The target is a DUF5615 family PIN-like protein from Halobacteria.

Target sequence: MARVQFLADEHIPGPFLTAVDSLGYEVLRVKDEFSEGTADRRLLEFGRETGRVVLTCDTRFTIVDNDIVTDHGGVIYADQAFLQTNPEDAANGIDRIATTMPADEIIENEFYLSDWV

Starting antibody Fv, numbered sequentially along each chain (H: heavy, L: light; target residues unprefixed): VH: QVQLQQPGAELVKPGASVKLSCKASGYIYASDRMHWVKQRPGRGLEWIGRILPFSGRTAYNEKFKSKATLTVDKPSSTAYMALSSLTSADSAVYYCARLTLSYKDLSMYWGQGTTLTVSS VL: QAVVTQESALTTSPGETVTLTCRSSTGAVGESYFPNWVQEKPDHLFTGLIGGVSNRAPGVPARFSGSLIGDKAALTITGGQTEDEAIYFCALSRGRHMVFGGGTKLTVL

Every structure and binding outcome here is a prediction, with no affinity measurement behind it.

The first mutant, H:Y103K/L:F34W, is predicted to strengthen binding. In CDR-H3, lysine keeps tyrosine's packing against R96 and W116 and its backbone hydrogen bond to D115, although it brings a positive charge near R96. In CDR-L1, tryptophan still covers M101 and P102, but also reaches E105 and hydrogen-bonds to the T100 backbone. Its larger ring and NH donor could explain the gain, though the two mutations are not tested separately. Both enter the working design.

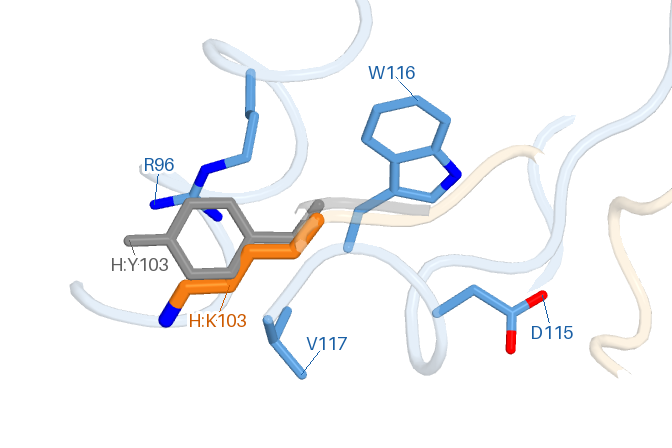
H:Y103K beside R96, D115, W116 and V117, with the old side chain gray, the new one orange and the target blue. Each close-up shows one of several predicted models, with close polar atoms joined by dashes; some don't hold up in repeat predictions, and the text doesn't count them.

H:K103L/L:W34F is computed to be strongly unfavorable. Leucine keeps lysine's contacts without the like charge, but phenylalanine gives up T100 and E105, and CDR-H1 loses contacts with Y112 and D115. Removing an apparent repulsion does not ensure a better interface.

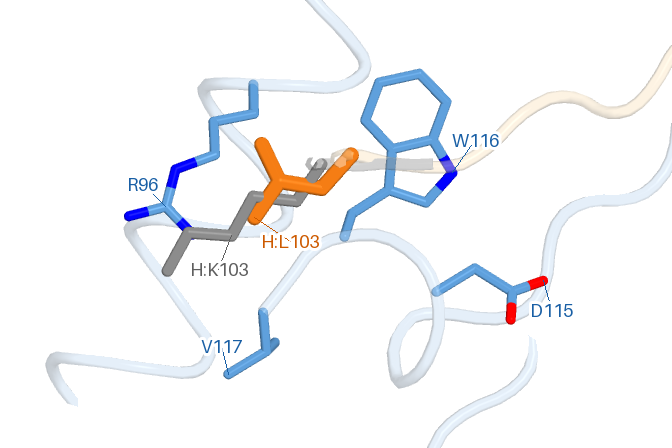
H:K103L beside R96, D115, W116 and V117.

The triple mutant H:A30E/H:R33Q/H:R57P is predicted to be helpful. In CDR-H1, H:E30 preserves alanine's contacts with Y112 and D115 despite sharing the aspartate's charge, and H:Q33 trades a hydrogen bond to the E110 backbone for one to N109. In CDR-H2, proline abandons arginine's T62 hydrogen bond and E110 salt bridge and rests against I68. Elsewhere, H:R50 gains a hydrogen bond to the E108 backbone and L:R96 one to T70, while L:W34 loses its bond to T100. No single mutation can take the credit, and all three are carried forward.

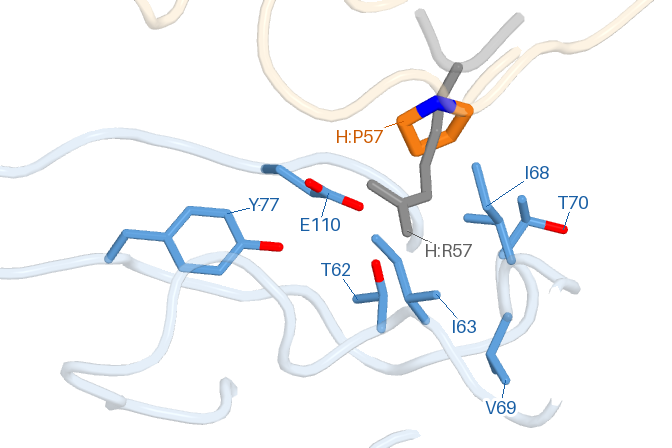
H:R57P among T62, I63, I68, V69, T70, Y77 and E110.

With L:G30A, binding is predicted to weaken sharply. This CDR-L1 glycine only grazes P102, yet adding a methyl group leaves no reliably modelled complex. The contacts do not explain this; perhaps the loop needs glycine's backbone freedom.

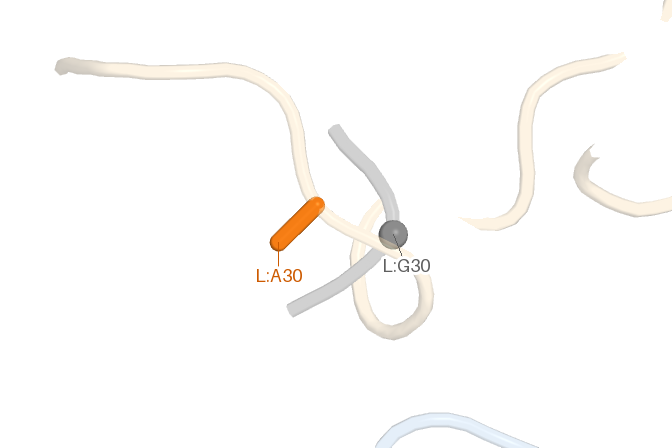
L:G30A overlaid on the working design's pose, with no target residue near enough to draw.

H:L52Y/H:S102W is computed to be very unfavorable. H:L52 in CDR-H2 lies against E110 and H:S102 in CDR-H3 against D115, and with aromatics at both positions the antibody cannot be placed with confidence. Either ring may be too bulky.

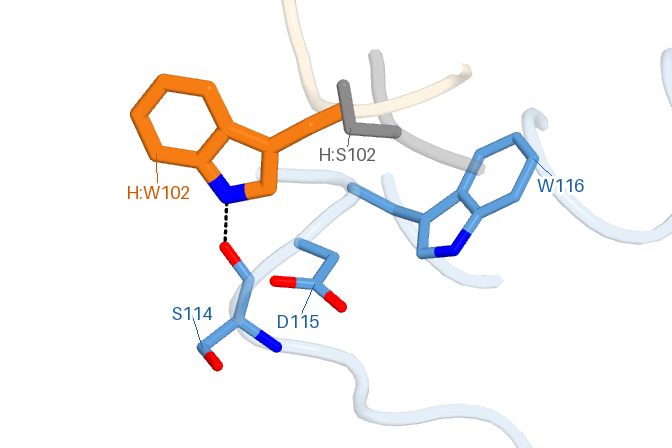
H:S102W beside S114, D115 and W116.

H:P57V is predicted to be harmful. Valine touches I68 just as proline does, so the contacts show no cause. Proline may help by restraining the CDR-H2 backbone.

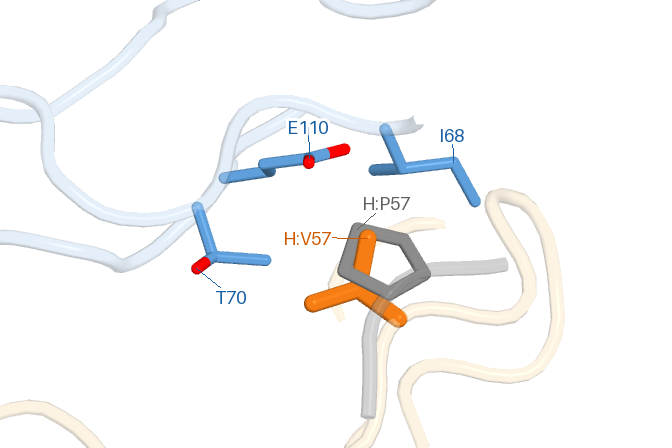
H:P57V beside I68, T70 and E110.

For H:R50Y/H:K103F/L:E31A, the prediction is much weaker binding, with no dependable pose. The mutant removes the CDR-H2 arginine that hydrogen-bonds to E108 and N109, the lysine lying against R96 and W116, and a CDR-L1 glutamate that skims P102 to D104. Tyrosine would struggle to reproduce arginine's bonds, but the three effects cannot be separated.

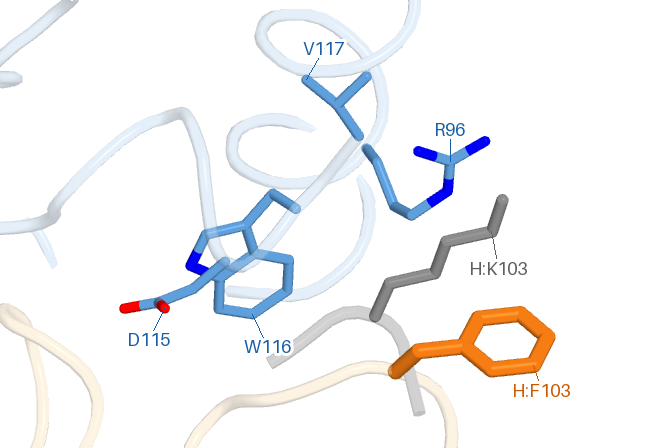
H:K103F overlaid on the working design's pose, near R96, D115, W116 and V117.

H:F54L, in CDR-H2, is computed to be unfavorable. Leucine still meets Y112, while H:R50 loses its bond to the E108 backbone. A flat aromatic ring probably fits the tyrosine better than a branched chain does.

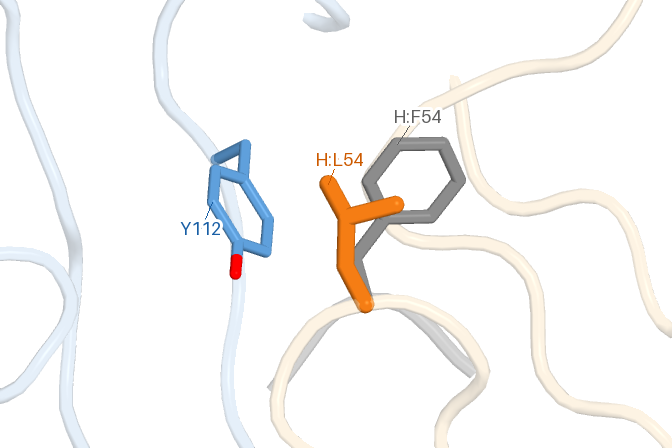
H:F54L beside Y112.

H:L106I, in CDR-H3, is predicted to strengthen binding. Both isomers pack against T100 and W116, and the differences appear around them: H:S31 gains contact with F111, H:L101 with W116, and L:W34 exchanges packing on T100 for a hydrogen bond to its backbone. Branching closer to the main chain may seat the neighboring loops better. Isoleucine joins the working design.

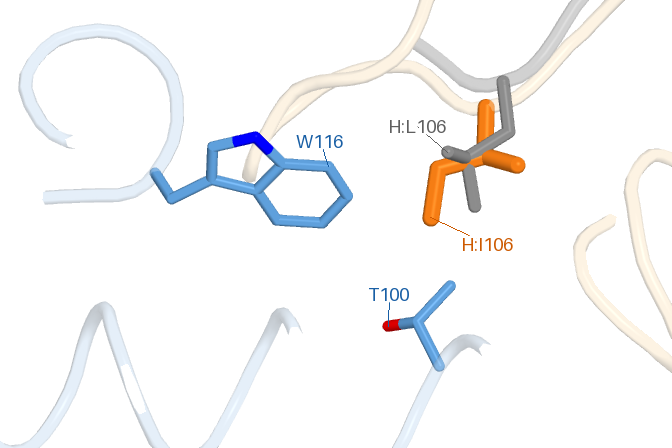
H:L106I beside T100 and W116.

L:G30K is predicted to be very harmful. The glycine makes only glancing contact with M1 and P102, and lysine yields no trustworthy pose. Since small alanine also fares badly, the trouble probably lies in having a side chain here at all.

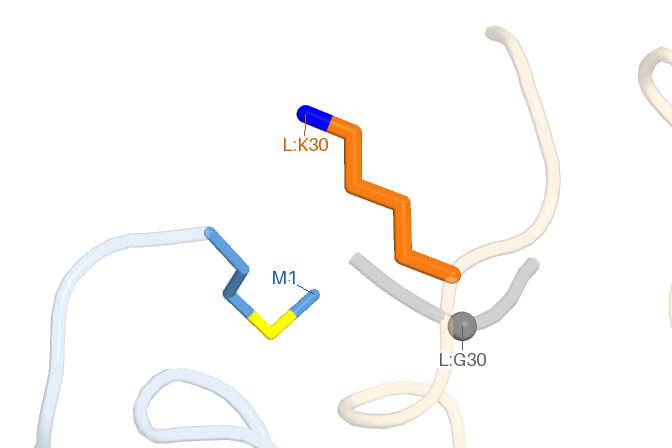
L:G30K overlaid on the working design's pose, near M1.

H:L52N/H:K103S/L:G30Y is computed to be highly unfavorable. The antibody adopts a different pose, in which none of the three new residues holds a stable contact. Leucine's packing on E110 is gone, as are lysine's contacts with R96 and D115 to V117. Replacing the glycine could be enough by itself, given the earlier mutants there.

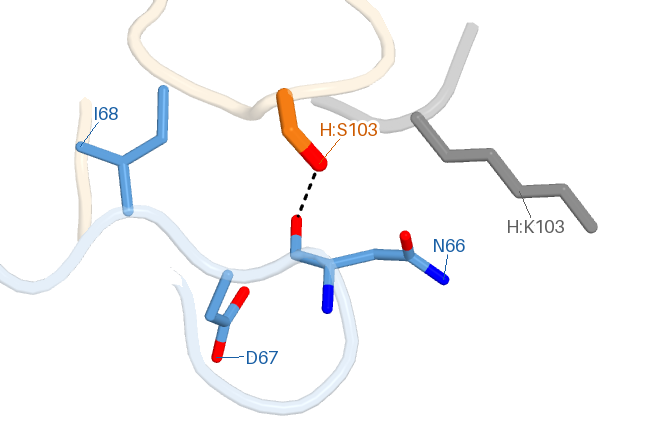
H:K103S near N66, D67 and I68, with the working design superimposed on the mutant's pose.

A large loss of binding is predicted for H:Q33Y/L:E31T, whose placement on the target is uncertain. In the working design, H:Q33 hydrogen-bonds to N109 and L:E31 touches M1. Tyrosine may crowd the glutamine's site, or threonine may alter CDR-L1 next to its sensitive glycine.

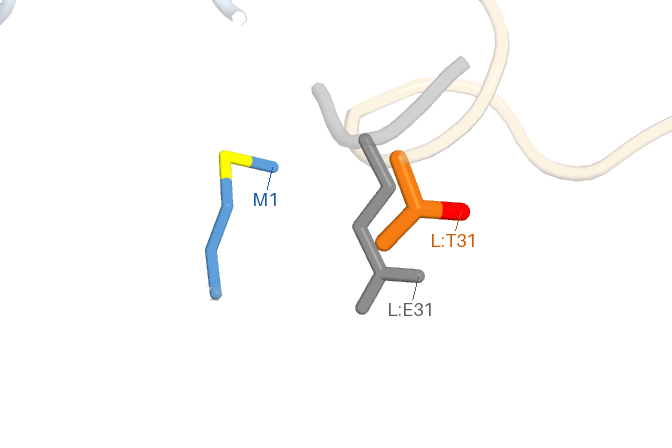
L:E31T overlaid on the working design's pose, near M1.

H:L52R/H:L101D/H:I106T is predicted to weaken binding greatly, and no convincing complex emerges. Three nonpolar side chains become charged or polar: H:L52 against E110, and the CDR-H3 pair H:L101 and H:I106 against W116. Burying aspartate beside a tryptophan is probably costly, and any attraction between arginine and E110 fails to compensate.

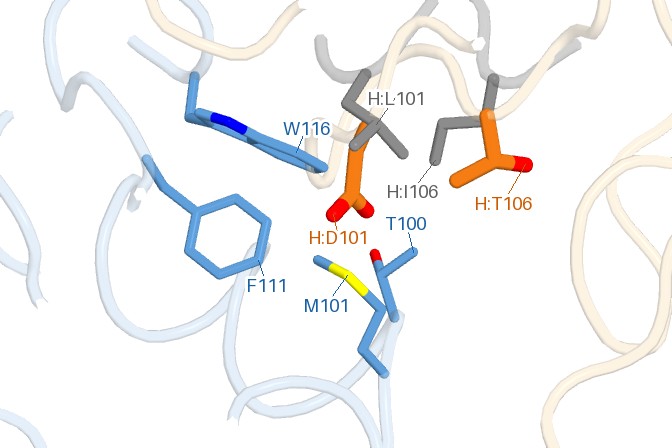
H:L101D/H:I106T overlaid on the working design's pose, near T100, M101, F111 and W116.

H:F54I/L:R94T is computed to be strongly unfavorable. The pose shifts, and neither new residue keeps a lasting contact. Phenylalanine's packing on Y112 disappears, along with the CDR-L3 arginine's salt bridge to D104 and backbone bond to E105. Its neighbors L:G95 and L:R96 lose hydrogen bonds to D104 and T70. Short, neutral threonine cannot replace a salt bridge, though losing the ring probably contributes too.

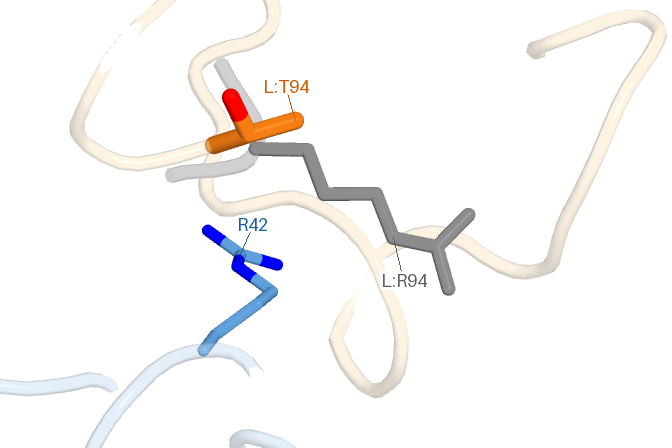
L:R94T near R42, with the working design superimposed on the mutant's pose.

H:E30A/H:K103L/L:W34F is predicted to be harmful. Alanine loses the hydrogen bond that H:E30 now makes to S114, and phenylalanine loses tryptophan's bond to the T100 backbone, while leucine keeps lysine's contacts. The like-charge pairings with D115 and R96 both vanish, but this relief apparently counts for less than what is given up.

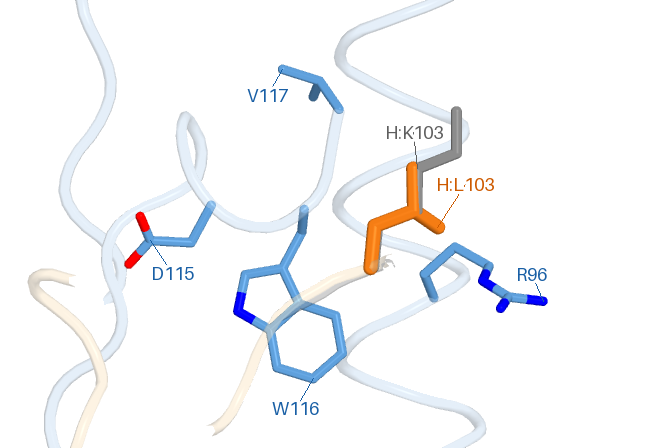
H:K103L beside R96, D115, W116 and V117.

The best design is therefore H:A30E/H:R33Q/H:R57P/H:Y103K/H:L106I/L:F34W, with a confidently modelled interface and much stronger predicted binding than the starting antibody.

Final sequence: VH: QVQLQQPGAELVKPGASVKLSCKASGYIYESDQMHWVKQRPGRGLEWIGRILPFSGPTAYNEKFKSKATLTVDKPSSTAYMALSSLTSADSAVYYCARLTLSKKDISMYWGQGTTLTVSS VL: QAVVTQESALTTSPGETVTLTCRSSTGAVGESYWPNWVQEKPDHLFTGLIGGVSNRAPGVPARFSGSLIGDKAALTITGGQTEDEAIYFCALSRGRHMVFGGGTKLTVL

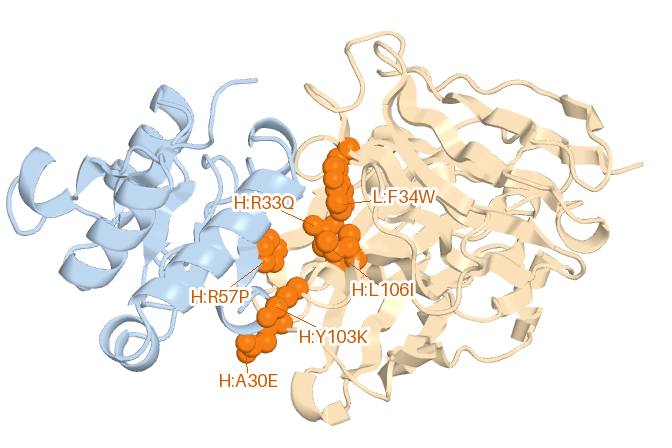
The final complex, with the target pale blue, the binder pale orange and the mutated side chains as orange spheres.

The predictions favor a binder that combines nonpolar packing with well-placed polar groups. Around T100 and W116 they favor aliphatic side chains at H:101 and H:106, with isoleucine preferred at the latter. Y112 prefers phenylalanine at H:54, and I68 is best met by proline at H:57. The best design also lays H:L52 against E110. L:W34 covers M101 and P102 while bonding to T100, although its advantage appears only together with H:K103.

The acidic loop residues D104 and E108 pair with L:R94 and L:R96, and N109 takes hydrogen bonds from H:Q33 and H:R50. D115 is held by H:S31 and by backbone bonds from H:E30 and H:K103, whose nearby like charges are tolerated.

The predictions argue most directly against replacing L:G30, H:F54 or H:P57. From combined mutants, and so less certainly, they also discourage added bulk at H:33, H:52 or H:102, polar replacements facing W116 at H:101 and H:106, and the loss of H:R50 or L:R94.